Substitutions in a nanobody against a DUF559 domain-containing protein

Target, a DUF559 domain-containing protein: MVKSRVHRRKPFALNKPKRQTRKINKSSAFWQKLARTEPNNAEMTLYGIMCYLDLPYKYTGSGQFILMGCAPDFVHREKRKVVEMYGERWHDPSEEEARIKLFSMSDYQTLIVWQKELKPDNRKKLYKKLQEFELLV

Starting nanobody, numbered sequentially along its chain: QVQLQESGGGLVQPGGSLRLSCAASGSISSIDVVGWYRQAPGKQREPVAISKTEDRLWYAEPVKGRFTISRDNAQNKVYLQMNSLKPEDTAVYYCWLFDPEDLENSWGQGTQVTVSS

Co-folded model of the target and the binder:
């Protein structure tokens, strides 16, 4: 199931946009439910880190911002940059390159942060990764 | 680990003021990020005001100039002064604290603010 995610998702899907379809589900019920979905703990942790580092992102994972048919988790308020919070249970590592290429078609730079990177022992590496992404032209 | 408890919500007329308080059960470190979020019925919880330090403050555009966040780390308190309240400010308001060393969020239970004639 999880290993074959080309165009599918799992029951989780309520917290994340569909990955593998270029068409957004326009059903009113679907969008109403997504709009009421709260950021999960990993997403809030990443948001807290961004606030701490003075990185001006806003949370858009509930469809407040649509890019190439997807709802990125975070969009930069000033630059064409997005950050995606990926959990290993919901995403295959092979999806990272495809997502970066997809968003680059609209001149967006994309950073993928994996849930395993949110360990306190790795915080210096993660902070550096985010700060370097901010400086990328 | 830190437990947060909000107080100061209530019913107020348009144009009125309220002061929300948030008591933390443990120490608020100088590096902790603190803030206030709100959630109106049928809407997603959204950030309202954030304090990285006493002097580094962020406000959402709808509240800029009307709301003021402050923190008292010595007393483990966070405050939100809300002036010139409008019906669209009606929401449950939540205190939030982020520990950047342990990468942990803490949330209060929320306090209802209702702005209505």

All structures and outcomes described here were model predictions, not experimental results.

Round 1 assessed R56W, and the binder was predicted to fall far short of the starting design. Its CDR2 residue Arg56 had formed a salt bridge with target Asp54, which a neutral indole could not reproduce. The variant could not be placed reliably on the target, so the importance of that charge pair remained an inference.

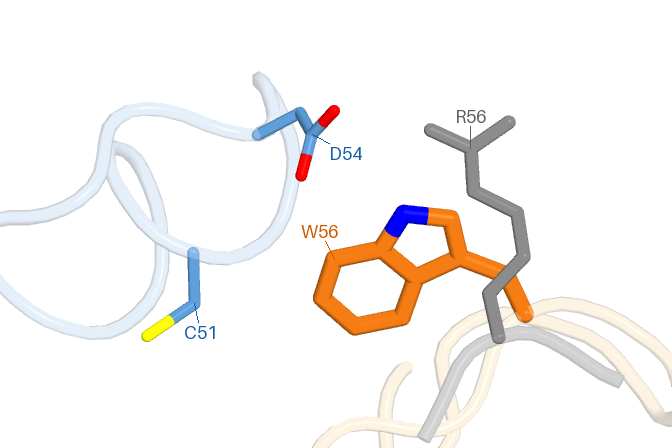
R56W near target Cys51 and Asp54, with the old side chain in gray, the new one in orange and target residues in blue. In every panel, a dashed line is a polar contact in that particular model; some don't hold up in repeat predictions, and the text doesn't count them.

With F98W/L103V in round 2, the binder's predicted hold loosened greatly. In CDR3, Phe98 had rested against target Thr45, Gly48 and Ile49, and Leu103 against target Ile49, Leu118, Pro120, Arg123 and Tyr127. Tryptophan may have crowded the helix, or valine may have been too short for its patch. No dependable binding mode emerged, and the two effects could not be separated.

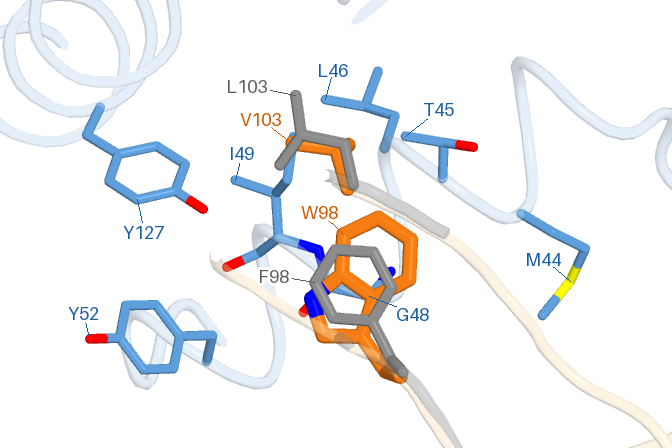
F98W/L103V laid onto the earlier pose, with target residues including Gly48, Ile49 and Tyr127.

In round 3, D102T hurt predicted binding. Either side chain at this CDR3 position only grazed target Pro120, but the binder shifted. Its Tyr37 gained hydrogen bonds to the backbone of target Met44 and Gly48, and its Trp58 met target Cys51. Meanwhile, binder Ile50 left target Tyr47, and target Asp54 lost its packing with binder Lys52 and its salt bridge with Arg56. These CDR2 losses may have outweighed the gains.

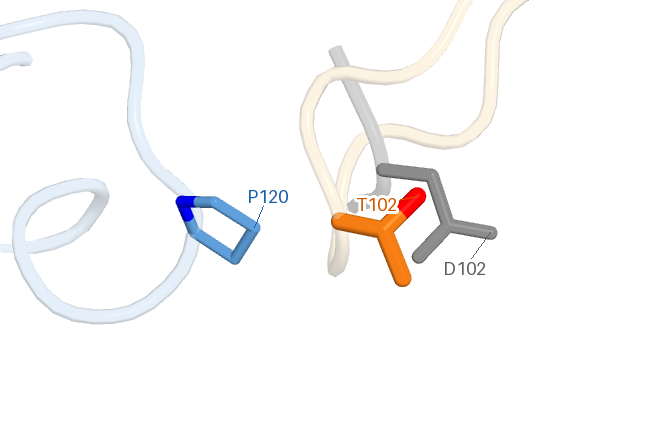
D102T beside target Pro120.

With K52T in round 4, the modelled complex seemed far more loosely bound and had no well-defined arrangement. Lys52 in CDR2 had lain against target Tyr52 and Asp54, donating a hydrogen bond to the backbone of the first and forming a salt bridge with the second. Threonine presumably lacked both the reach and the charge. The starting design remained the current lead.

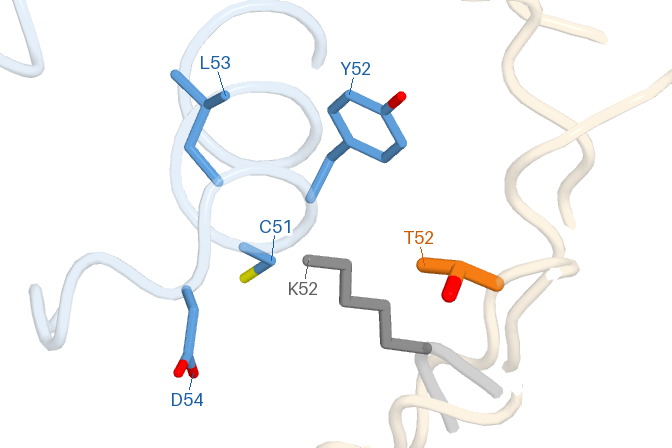
K52T with target Cys51, Tyr52, Leu53 and Asp54.

Carrying E101D/N105Q in round 5, the binder was predicted to bind better than the current lead. In CDR3, Glu101 had only skimmed target Pro120 and Arg123, whereas Asp101 hydrogen-bonded to Arg123 through its backbone. Gln105 kept the packing on target Met44 and the hydrogen bond to Thr45 that Asn105 had made, and its longer side chain added bonds to the side chain and backbone of target Asn41. As the binder shifted, framework Glu46 and Pro47 settled against target Tyr59 and Glu46 bonded to target Gln64, while Leu103 left target Leu118. Neither substitution could be credited alone, and both were carried forward.

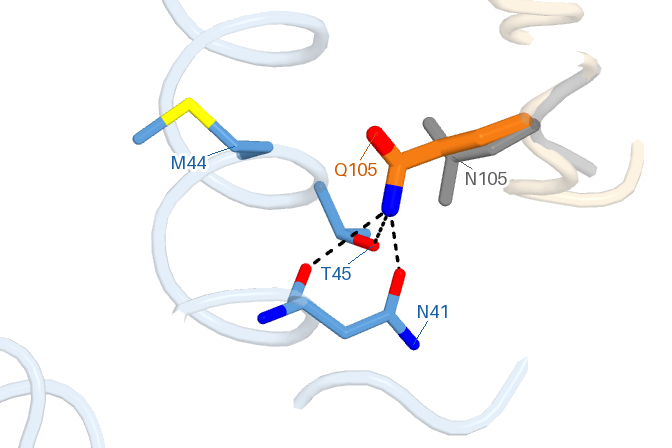
N105Q with target Asn41, Met44 and Thr45, the old binder laid onto the new pose.

The predicted interface with L103P, in round 6, was far worse than that of the current lead. Leu103 had filled the patch formed by target Ile49, Pro120, Arg123 and Tyr127. Proline offered less reach and restricted the CDR3 backbone, either of which might explain why no credible complex was obtained.

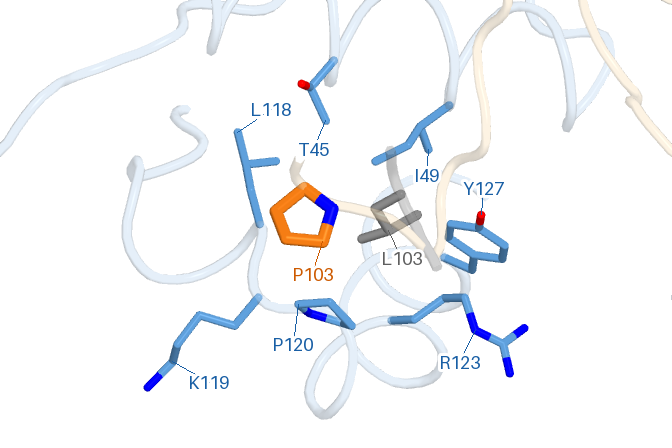
L103P laid onto the earlier pose, with target residues including Ile49, Pro120, Arg123 and Tyr127.

Round 7 assessed I31L, which was predicted to perform like the current lead. Ile31 in CDR1 had scarcely reached target Tyr52, while Leu31 lay against it in a shifted pose. The closer contact brought no evident benefit, and Ile31 was retained.

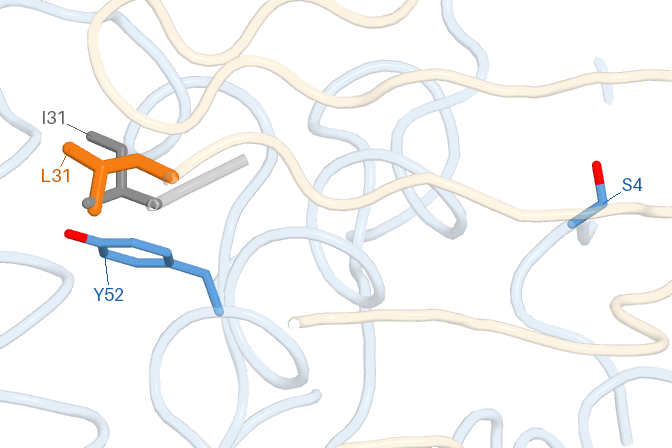
I31L near target Ser4 and Tyr52.

With I28S in round 8, the predicted hold loosened sharply. Neither residue at this CDR1 position made persistent contact with the target. The binder nevertheless moved, losing the hydrogen bond from its Gln44 to target Tyr59 and the packing of its Leu103 on target Pro120, although its Lys64 also left the like-charged target Arg77. A hydrophobic side chain at position 28 may have supported the shape of the loop.

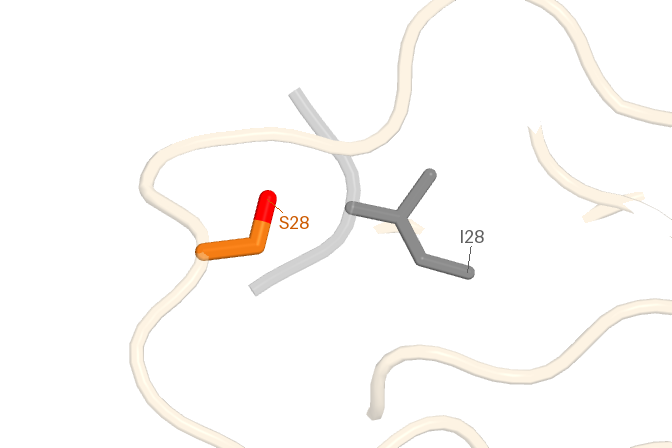
I28S, with the old binder laid onto the new pose and no target residue close enough to draw.

In round 9, S27L/D99N badly hurt predicted binding. Neither CDR1 position 27 nor CDR3 position 99 engaged the target consistently before or after. In the shifted complex, binder Asp101 gained a salt bridge with target Arg123 and Leu103 regained target Leu118, but framework Gln44 and Glu46 lost target Tyr59, and Glu46 also lost target Gln64. The framework losses may have mattered, but could not be traced to either substitution.

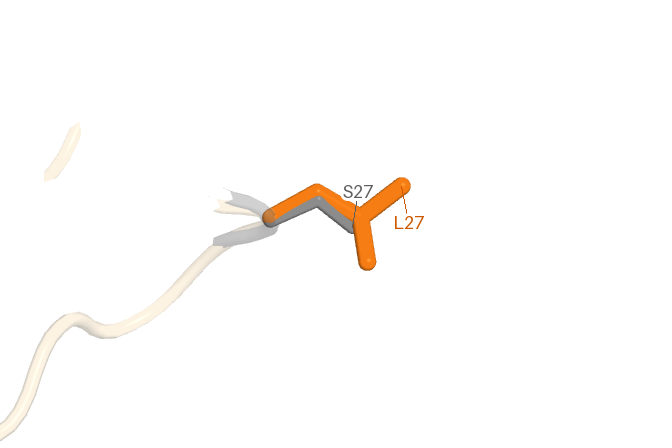
S27L, with the old binder laid onto the new pose and no target residue close enough to draw.

With G26S/I28V in round 10, the modelled complex seemed more loosely bound. The binder moved, but neither CDR1 position had lasting target contacts in either design, so contacts did not explain the result. Losing glycine's flexibility or shortening the side chain at position 28 could have altered the loop.

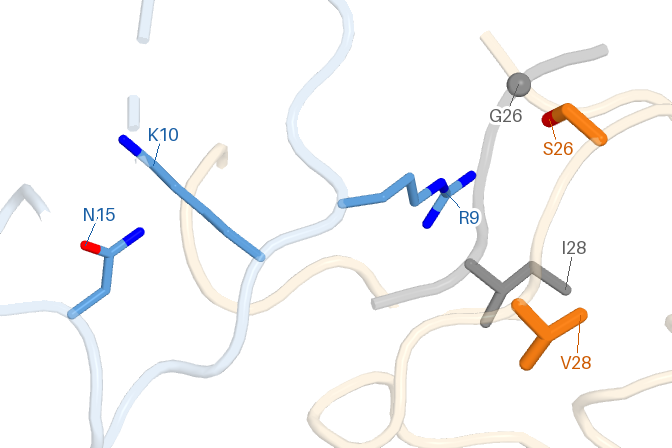
G26S/I28V with target Arg9, Lys10 and Asn15.

Carrying D99Q in round 11, the binder was expected to bind like the current lead, which was kept. Like Asp99, Gln99 had no stable target partner, and the pose shifted so that binder Phe98 left target Thr45. Removing this negative charge was thus tolerated, suggesting that charge loss alone had not caused the decline in round 9.

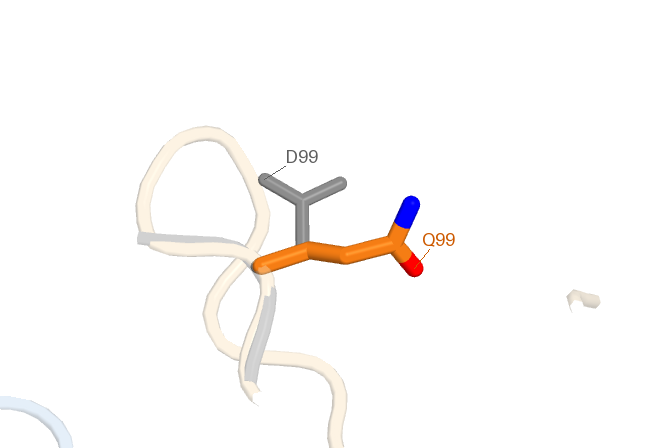
D99Q, with the old binder laid onto the new pose and no target residue close enough to draw.

The predicted interface with I28L, in round 12, was about equal to that of the current lead, and Ile28 stayed. The binder shifted, but Leu28 likewise made no sustained target contact. Together with the serine and valine variants, this suggested that CDR1 needed a sizeable hydrophobic residue here for its own structure.

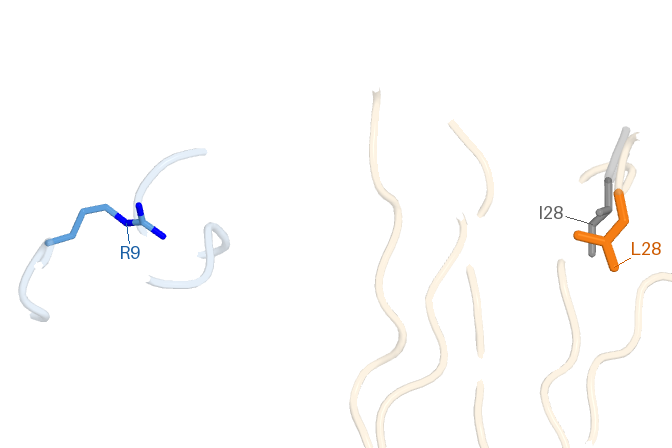
I28L near target Arg9.

Round 13 assessed S27E, and the binder was predicted to match the current lead. Although the pose changed, Glu27 found no regular partner on the target, just as Ser27 had not. The position apparently accommodated a longer, charged side chain without profiting from it, and serine was kept.

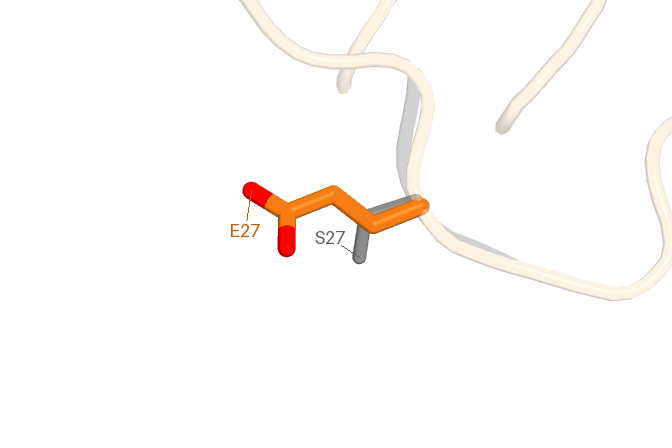
S27E, with the old binder laid onto the new pose and no target residue close enough to draw.

With W58R in round 14, the predicted hold tightened. Trp58 in CDR2 had simply packed against target Cys51. Arg58 preserved that contact in an adjusted pose and added hydrogen bonds to the backbone of target Met50, Leu55 and Tyr57. Its flexible chain and guanidinium group, with several hydrogen-bond donors, appeared well suited to the carbonyls around the end of the target helix. This variant became the current lead.

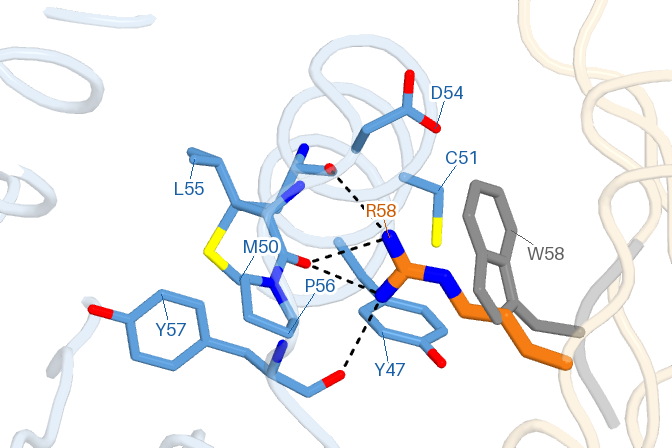
W58R with target residues including Met50, Cys51, Leu55 and Tyr57.

In round 15, V33I/R58G hurt predicted binding and shifted the pose. Ile33 in CDR1 lay against target Tyr52 as Val33 had, whereas Gly58 gave up both the backbone hydrogen bonds and the Cys51 contact of arginine. That loss was the likelier cause, although the substitutions were not tested separately.

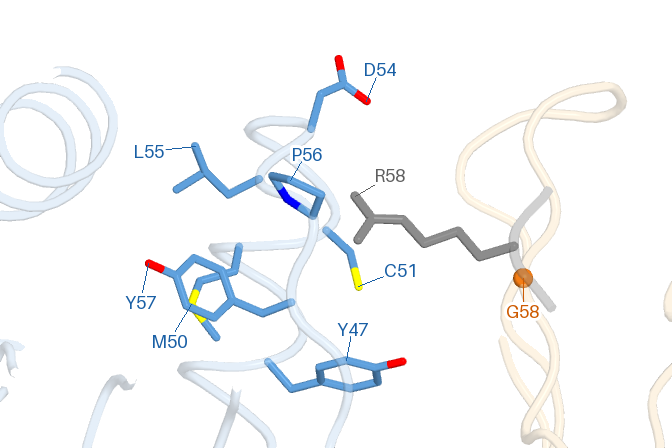
R58G with target residues including Met50, Cys51, Leu55 and Tyr57.

With D102T/E104K in round 16, the modelled complex seemed about as tightly bound as the current lead, and the pair was not adopted. The binder moved, but Thr102 still only brushed target Pro120, and CDR3 position 104 had no consistent contact with either charge. D102T alone had been unfavorable in round 3, so either Lys104 or the substitutions adopted since then may have offset its cost.

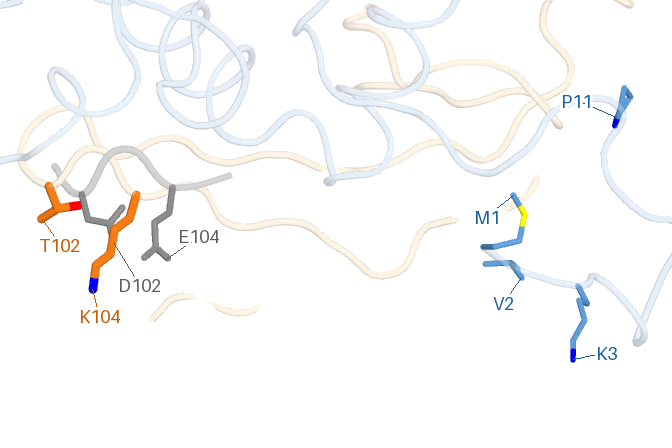
D102T/E104K with target Met1, Val2, Lys3 and Pro11.

Carrying Q105L in round 17, the binder was predicted to bind worse than the current lead. Leucine kept the packing on target Met44 but lost glutamine's hydrogen bonds to target Asn41 and Thr45, along with its packing on Thr45. Framework Trp107 also moved from target Met44 to Asn41 as the binder shifted. This polar start of the target helix appeared to prefer an amide to a purely hydrophobic side chain.

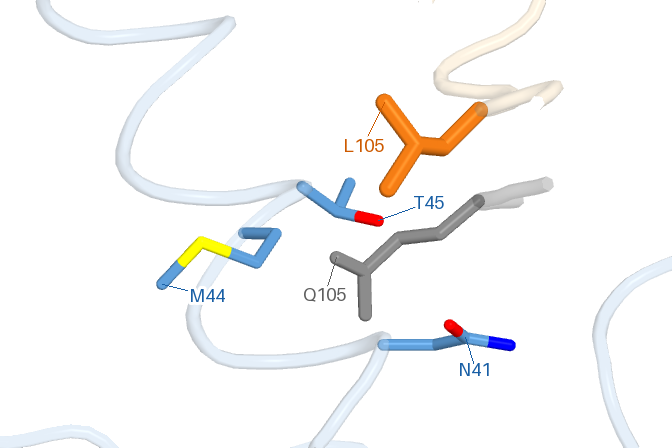
Q105L with target Asn41, Met44 and Thr45.

The best design overall came from round 14 and carried W58R/E101D/N105Q. It was predicted to bind far better than the starting nanobody, with a confidently modelled interface.

Final sequence: QVQLQESGGGLVQPGGSLRLSCAASGSISSIDVVGWYRQAPGKQREPVAISKTEDRLRYAEPVKGRFTISRDNAQNKVYLQMNSLKPEDTAVYYCWLFDPDDLEQSWGQGTQVTVSS

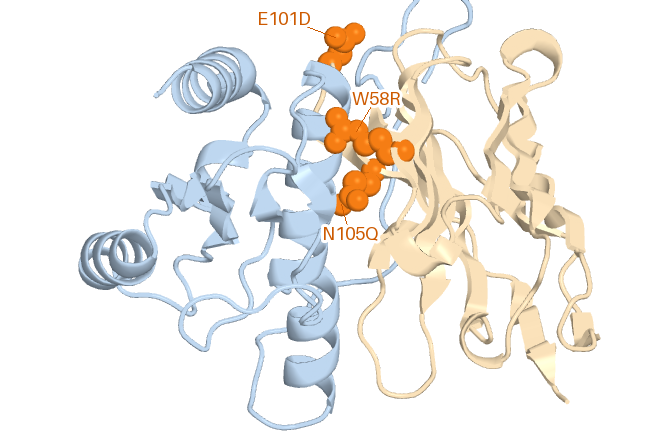
The final complex, with the target in pale blue, the binder in pale orange and side chains that differ from the start as orange spheres.

Overall, the predictions favored a binder that covered the target helix running through Met44 to Tyr52 with nonpolar side chains and secured both ends with polar ones. At one end, they favored long, positive CDR2 residues: Lys52 and Arg56 for target Asp54, and Arg58 for the backbone of target Met50, Leu55 and Tyr57. At the other, they favored the amide of Gln105, adopted together with Asp101, for target Asn41 and Thr45. Between these, binder Phe98 covered target Gly48 and Ile49, and Leu103 bridged Ile49 to target Pro120, Arg123 and Tyr127. Framework residues 44, 46 and 47 engaged target Tyr59, and the final model also paired binder Asp32 and Asp99 with target Arg9 and Glu61 with target Arg77, though the value of those salt bridges was not established.

The predictions argued against neutral replacements for the positive CDR2 residues, shorter side chains at binder position 103, leucine at 105, and a small polar residue at 28, even though that position made no steady contact with the target.